The target is the YfcL protein from Gammaproteobacteria.

Target sequence: MNMIQQYEEKLSCLIDQMVETASDDELFAGGYLRGHISLSAAECELNGIASIDVMKEAVDTSIAQAQSELTPADQLIVKDMWQQLQSRTSV

Starting nanobody sequence: QWQLVESGGGLVQAGGSLRLSCTASGFITGIVGTGWYRQTAGNEREWVAFILRSGKLIYADSVKGRFTISRDNAKNTVYLQMNSLKPEDTAVYYCATLVLVRGPGITPDPYWGQGTPVTVSS

Computed backbone of the complex, before any changes:
């Protein structure tokens, strides 16, 4: 399993744990982020770049491109959860 | 249309230096980063260095400490300063923009320049 796939799996496991005890907002944000994370991981693999920094940048870009789908309140919830996931997967 | 034009390649002796330039023109959305790949004969392209949208610089392990990527926004140009060149650095160097494409994009691949050949003689 390459570095991108390992990182994606860590994020997915963390989302699963958070959903077990989550509010409705966290359930929404977890599902929303899972989609963006999966697409961004696939894009990194297609481009042949096994860099966590590139993957994080791609997730940020993916969320930014799609933010018009969300209310301002939902945008904040999604961004907060994404920050938490990154913090909890760092060394 | 987004276009990338490379220049600065050539023949250089081992231990020498070259600076590659990549000038961008046009418009595109969804940029994750701009930087360089290289390809040796009979092999797949490998990434070398990128400037990410956030401004973060990344380098492949094989070039860390020898190559420096930089950007001049006024000229829409990305530079790759290659120092302490080795024969193993011989390749065609391609400027590339990594784009995250969602539905309307034509291709999921990076946008590529035409390439600039670099030969490092022993």
């Amino acid at each position: 399993m390459n570095m991108i796939q390992q990182y994606e799996e860590k994020l997915s496991c963390l989302i699963d744990q958070m959903v077990e005890t989550a509010s409705d907002d966290e359930l929404f944000a977890g599902g929303y982020l899972r989609g963006h994370i999966s697409l961004s991981a696939a894009e990194c693999e297609l481009n042949g770049i096994a860099s966590i920094d590139v993957m994080k940048e791609a997730v940020d870009t993916s969320i930014a491109q799609a933010q018009s789908e969300l209310t301002p309140a939902d945008q904040l919830i999604v961004k907060d959860m994404w920050q938490q996931l990154q913090s909890r997967t760092s060394v | 249309q987004w276009q990338l034009v490379e220049s600065g390649g050539g023949l250089v002796q081992a231990g020498g230096s070259l600076r590659l330039s990549c000038t961008a023109s046009g418009f595109i959305t969804g940029i994750v980063g701009t930087g360089w790949y290289r390809q040796t004969a009979g092999n797949e392209r490998e990434w070398v260095a990128f400037i990410l949208r956030s401004g973060k610089l990344i380098y492949a392990d094989s070039v860390k400490g020898r190559f420096t990527i930089s950007r001049d926004n006024a000229k829409n140009t990305v530079y790759l300063q290659m120092n302490s060149l080795k024969p193993e650095d011989t390749a065609v160097y391609y400027c590339a923009t990594l784009v995250l494409v969602r539905g309307p994009g034509i291709t999921p691949d990076p946008y590529w320049g035409q390439g600039t050949p670099v030969t490092v003689s022993s």

Every structure and binding outcome here is a computed prediction, with no laboratory measurement behind it.

The binder's R53 (numbering runs sequentially along each chain) sits in CDR2, where it rests on target E57 and hydrogen-bonds to T61. Would R53S hurt how this binder sticks to the target? No, it is actually predicted to help. Serine only grazes E57, but in CDR3, binder R102 now meets target Q65 and binder P108 meets target L46. Removing the long arginine may let the nanobody settle differently. This variant becomes the parent sequence.

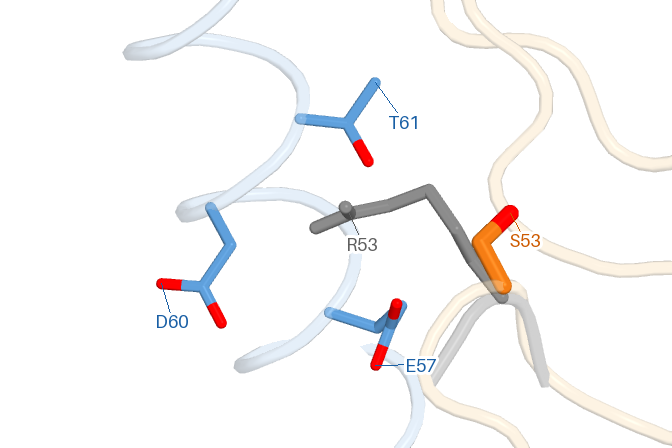
R53S near target E57, D60 and T61, with the old side chain gray, the new one orange and target residues blue. Dashes in these pictures mark polar contacts in a single prediction; the text follows the consensus of the predictions, so the two can differ.

Also in CDR2, I58 lightly brushes target S51, D53 and V54. Is the I58R variant worse at binding than the parent sequence? Yes, it is predicted to be far worse, and no reliable bound arrangement emerges. Although acidic D53 is nearby, a long, charged side chain may not fit here.

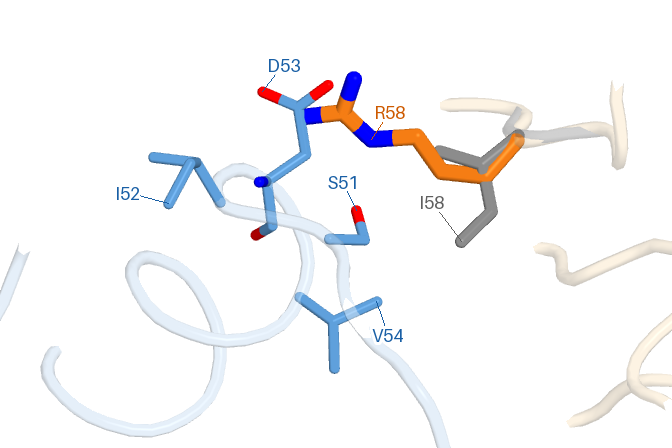
I58R laid onto the parent's pose, beside target S51, D53 and V54.

T29, in CDR1, makes only glancing contact with target Q65. Does binding rise after T29L? No, predicted binding falls sharply, and the binder's placement becomes uncertain. So faint a contact does not explain a loss this large.

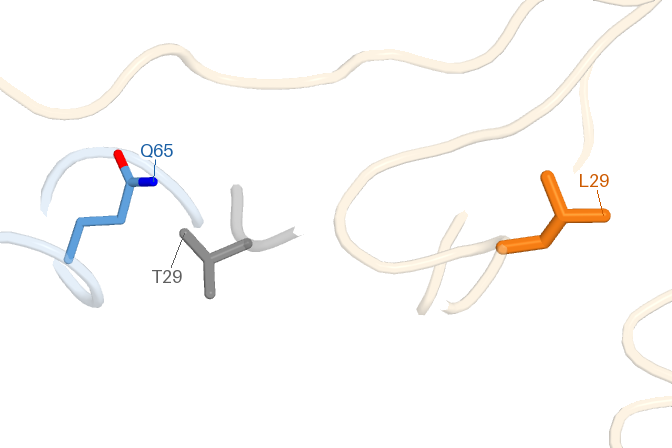
T29L laid onto the parent's pose, near target Q65.

In CDR3, L98 lies against target N47 and I49. How would you describe the impact of L98R on binding? Strongly negative, by prediction, with no dependable model of the complex. The edit probably trades a good hydrophobic match with I49 for a charge that is costly to bury.

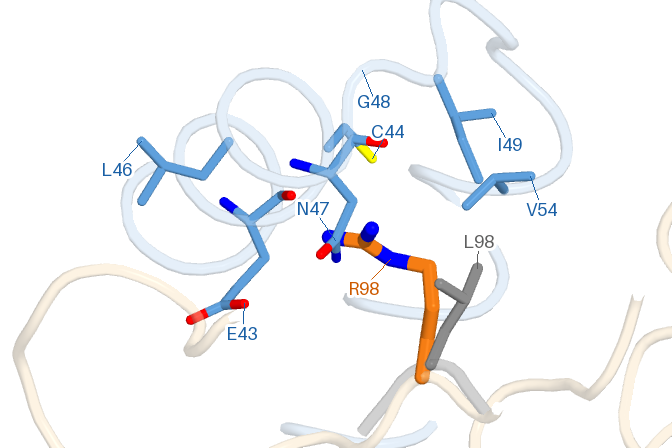
L98R laid onto the parent's pose, with target residues including E43, N47 and I49.

Target I49 also supports F50 of the binder's CDR2. Would F50L hurt binding? Yes, it is predicted to hurt badly, leaving the binder without a clear position. Leucine keeps the hydrophobic character, so the size or flat shape of the phenyl ring may be what matters.

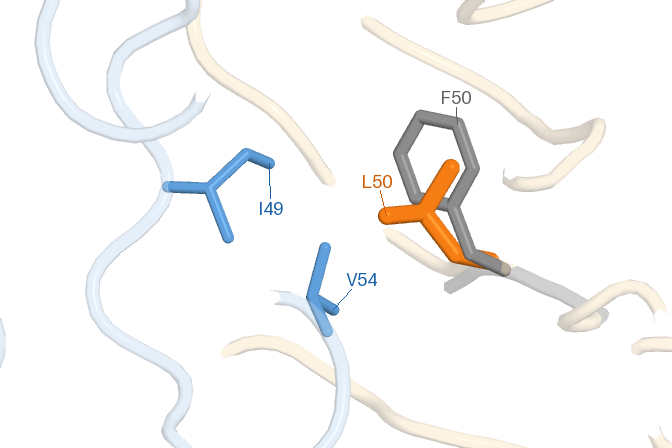
F50L beside target I49 and V54.

The next variant pairs I58Q with V101R. Binder I58 skims target S51, D53 and V54, while V101 in CDR3 just reaches target E43. Is this variant worse than the parent sequence? Yes, far worse in the prediction, which finds no convincing way to seat it. Both edits replace a branched hydrophobic residue with a longer polar one, and either could be responsible.

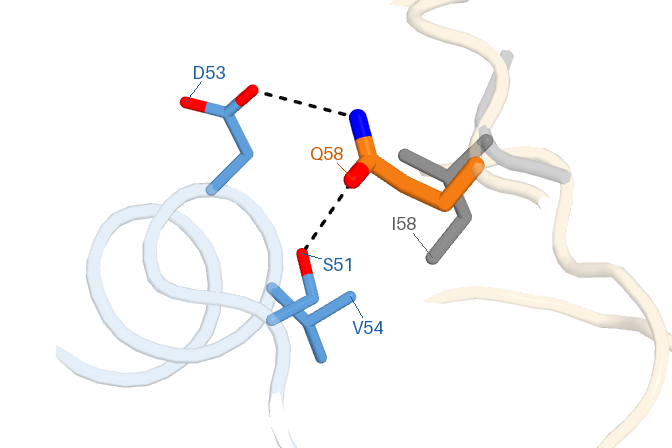
I58Q beside target S51, D53 and V54.

Return to binder L98, against target N47 and I49. Does binding rise with the smaller side chain of L98T? No, it is expected to fall steeply, and the binding geometry is unresolved. Since arginine and threonine both do poorly, this position seems to need leucine's nonpolar surface and reach.

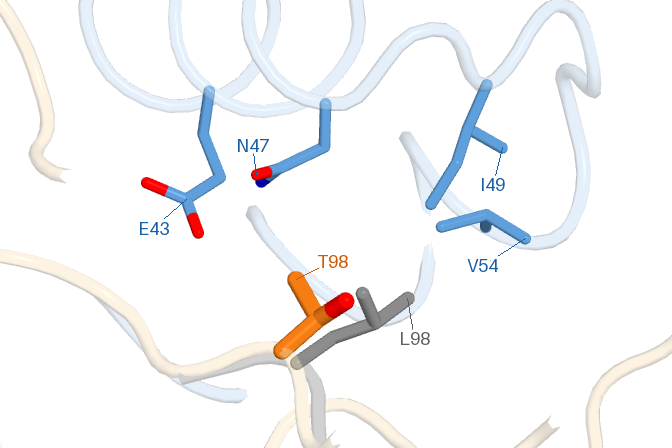
L98T among target E43, N47, I49 and V54.

Further along CDR3, P108 leans on target L46. What impact would you expect from P108L? Positive, according to the prediction. The backbone of L108 hydrogen-bonds to target E43 and N47, and the residue nestles against E43 and C44. Binder I106 and T107 gain contact with target L39 and E43 respectively, and binder L100 makes a backbone hydrogen bond to target Q65, though binder L98 loses touch with N47. Unlike proline, leucine has a backbone NH to donate and no ring restricting its conformation, which may let the loop lie closer along the helix. P108L joins R53S in the parent sequence.

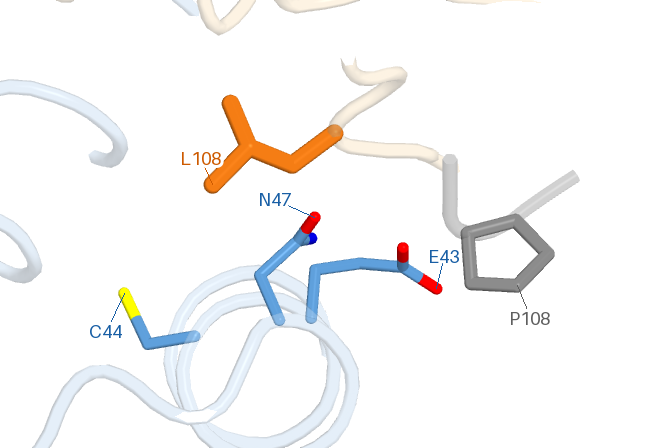
P108L with the old binder laid onto the new pose, beside target E43, C44 and N47.

Binder I58 still grazes target S51, D53 and V54, and P110 in CDR3 now only brushes target N47. Would I58Y together with P110N hurt binding? Yes, the predicted damage is large, and no trustworthy complex forms in the model. Tyrosine may be too bulky, or the loop may need proline's stiffness; this variant cannot separate the two.

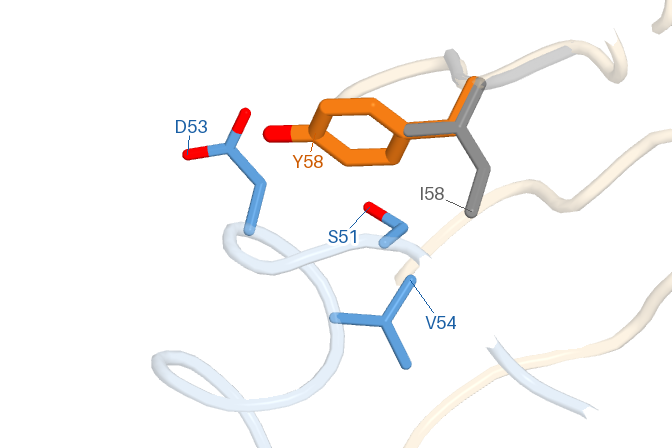
I58Y beside target S51, D53 and V54.

In the current parent sequence, binder F50 has only slight contact with target I49, as binder P110 does with target N47. Is a variant carrying F50L and P110A worse at binding? Yes, it is computed to be much worse, with no settled placement. F50L was harmful alone in an earlier parent and may suffice here, so the effect of P110A is unknown.

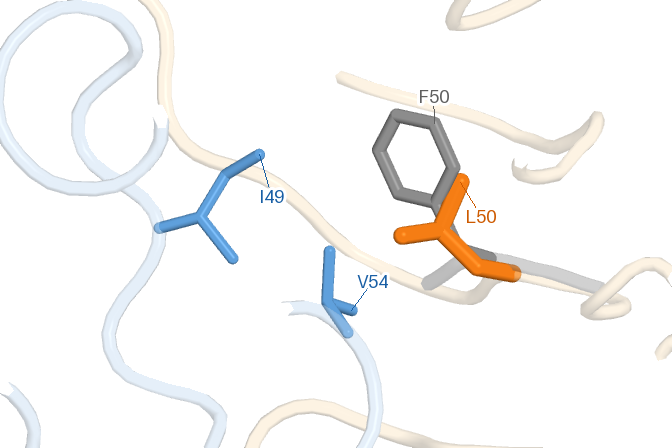
F50L, from the variant with P110A, near target I49 and V54.

F50H keeps an aromatic ring at that same light contact with target I49. Does binding rise? No, modelled binding drops a long way. H50 just reaches target V54, and the binder's framework residue Y37 loses its hydrogen bond to the backbone of target N47. Taken with the leucine result, this suggests that a large nonpolar ring supports the surrounding interface even when it scarcely meets the target.

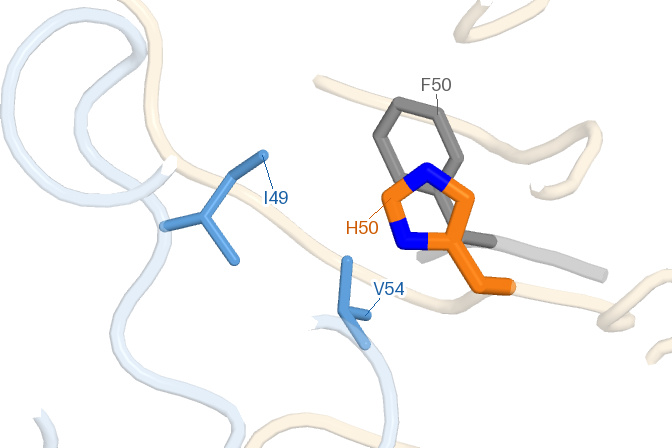
F50H beside target I49 and V54.

In CDR3, I106 sits against target H36 and L39, while P110 skims target N47. How would you describe the impact of I106L plus P110A? Very negative, the prediction says, and it cannot place the binder with confidence. Isoleucine's branching may suit this patch, or proline may hold the loop in shape, but neither edit is tested alone.

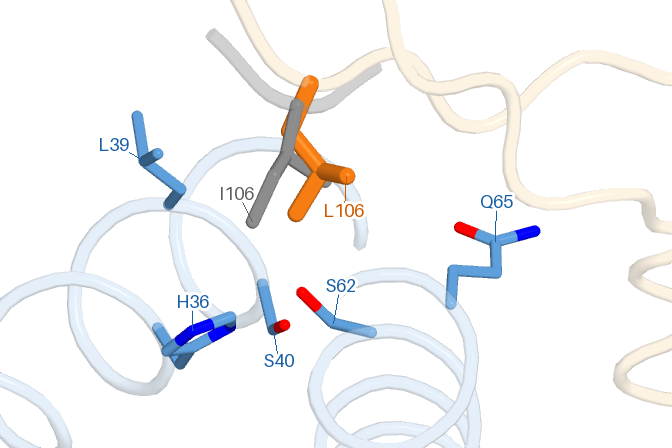
I106L with target residues including H36, L39 and S40.

L52, in CDR2, fits against target D53, V54 and E57. Would L52W weaken the binder's hold? Yes, it is predicted to weaken it greatly, and no clear binding mode remains. Leucine already lies against the helix, so there is probably no room for tryptophan's double ring.

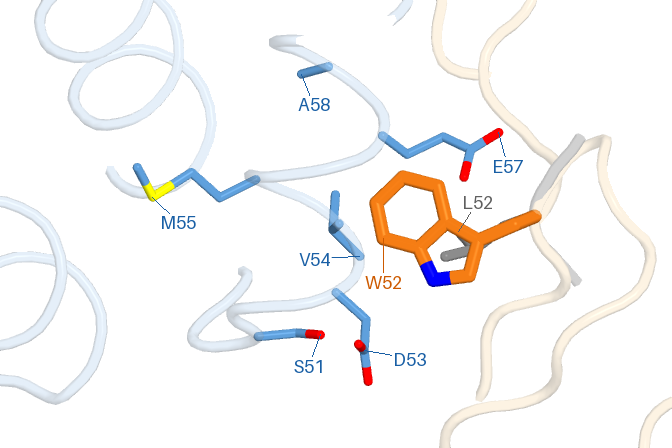
L52W laid onto the parent's pose, with target residues including D53, V54 and E57.

V32 in CDR1 contacts target E57, A58 and T61, and binder L98 rests on target I49. Is the variant with V32I and L98R worse than the parent sequence? Yes, by a wide predicted margin, with its position on the target in doubt. L98R was already damaging alone, so little can be concluded about V32I.

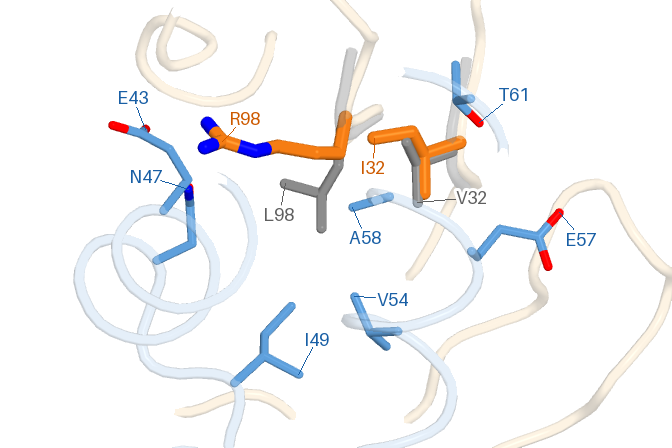
V32I and L98R laid onto the parent's pose, with target residues including I49, E57, A58 and T61.

S54, in CDR2, hydrogen-bonds to target E57 through both its backbone and its side chain. Does binding rise after S54Y? No, it is predicted to fall heavily. Tyrosine lies against E57 but makes neither bond. Binder S53 picks up a hydrogen bond to E57, while binder L52 loses its contact there. A small hydroxyl side chain apparently holds this glutamate in a way that a bulky ring cannot.

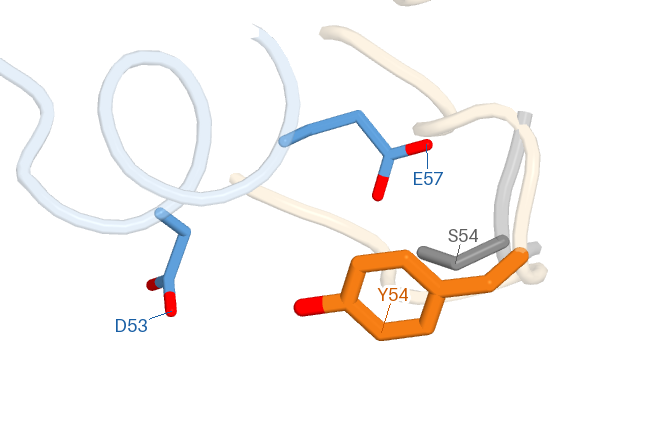
S54Y beside target D53 and E57.

Binder V32 sits on target E57, A58 and T61, while R102 in CDR3 lies along target Q65 and A66 and forms a salt bridge with E69. What is the impact of V32Y with R102N? Severely negative in the model, which yields no reliable complex. Tyrosine could crowd the helix, and neutral asparagine cannot keep the salt bridge, so either or both may contribute.

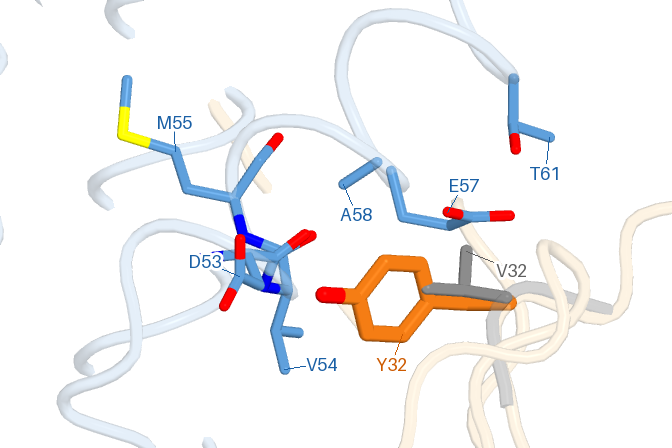
V32Y laid onto the parent's pose, with target residues including E57, A58 and T61.

Binder I58 brushes target S51, D53 and V54. L100 in CDR3 covers target A58, T61 and S62, with a backbone hydrogen bond to Q65. Would I58V and L100M together hurt binding? No, they are expected to help. V58 now rests against D53, and M100 keeps leucine's contacts while also lying against Q65. Binder W47 gains contact with target S51, and the backbone of binder S53 bonds to target E57. The smaller valine may allow a closer approach, and flexible methionine may follow the helix better, but the credit cannot be divided. Both edits enter the parent sequence.

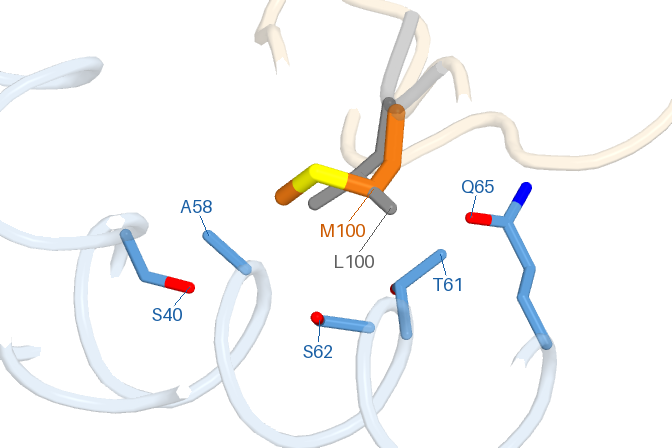
L100M with target residues including A58, T61, S62 and Q65.

Binder T29 now has no consistent contact with the target. Is the T29V variant worse than the parent sequence? Yes, its predicted binding is far worse, and its placement is unreliable. Target contacts do not account for this. Both valine and leucine remove threonine's hydroxyl, which might help shape CDR1.

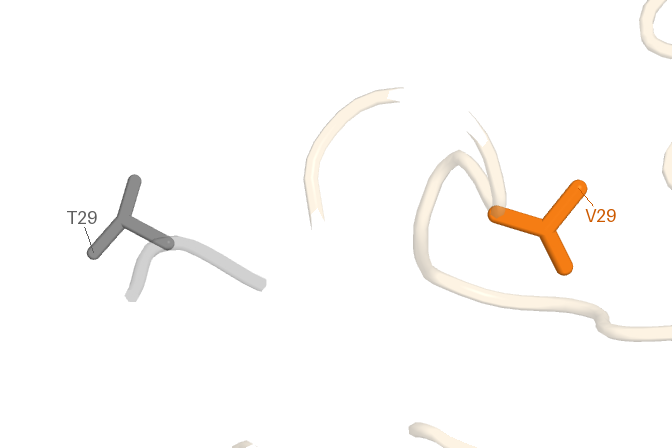
T29V laid onto the parent's pose, with no target residue close enough to draw.

In CDR2, S54 hydrogen-bonds to target E57, and K56 lies against target D53 in a salt bridge. Does binding rise after S54D and K56N? No, computed binding falls sharply. D54 puts a negative charge next to E57, N56 hardly reaches D53, and binder S53 loses its backbone bond to E57. Repulsion and the lost salt bridge probably both count against the variant on this acidic surface, though their shares are unknown.

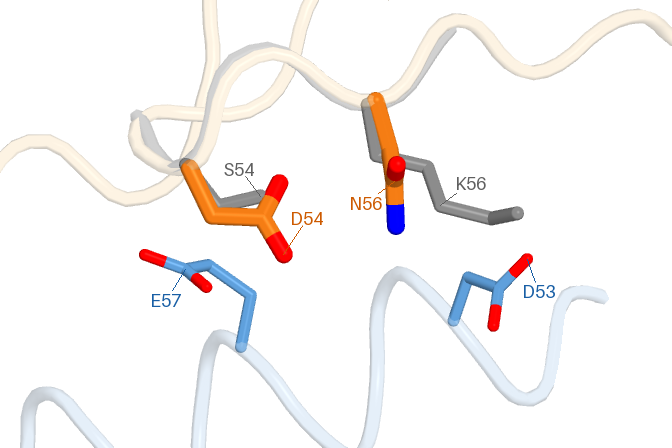
S54D and K56N beside target D53 and E57.

The best design overall carries R53S, I58V, L100M and P108L. It is predicted to bind far better than the starting nanobody, and its interface is modelled with confidence.

Final sequence: QWQLVESGGGLVQAGGSLRLSCTASGFITGIVGTGWYRQTAGNEREWVAFILSSGKLVYADSVKGRFTISRDNAKNTVYLQMNSLKPEDTAVYYCATLVMVRGPGITLDPYWGQGTPVTVSS

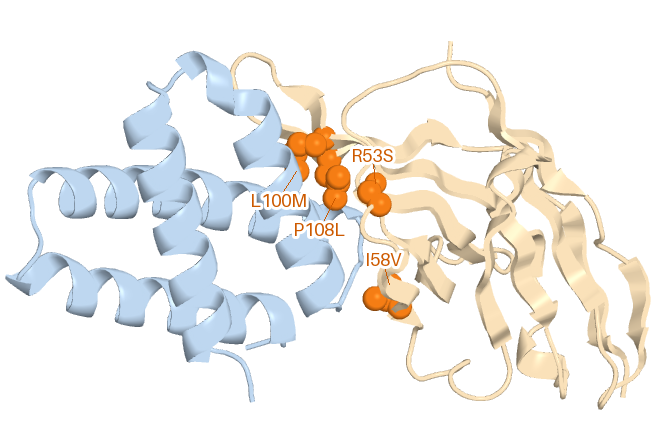
The whole final complex, with the target pale blue, the binder pale orange and the side chains that differ from the start as orange spheres.

The predictions favor a binder that meets the target's acidic D53 and E57 with compact hydrogen-bonding residues and a well-placed positive charge. In CDR2, that means serines at 53 and 54 for E57 and lysine at 56 for D53. Modestly sized hydrophobic side chains line the same helix: binder V32, L52, V58 and M100. Around target N47 and I49, the predictions favor keeping the binder's Y37 hydrogen bond, the nonpolar surfaces of W47 and L98, and the phenyl ring of F50.

Elsewhere in CDR3, the favored design pairs R102 with target E69, sets I106 on target L39 and T107 on target E43, and has leucine in place of proline at 108, where the backbone can bond to target E43 and N47.

The predictions argue against bulky rings at binder positions 52 and 54, arginine at 58, polar or charged residues at 98, and smaller replacements for F50. They also favor keeping T29, despite its lack of steady contact. On the less certain evidence of paired edits, avoid enlarging V32, replacing P110, putting an acid beside target E57, or giving up either salt bridge.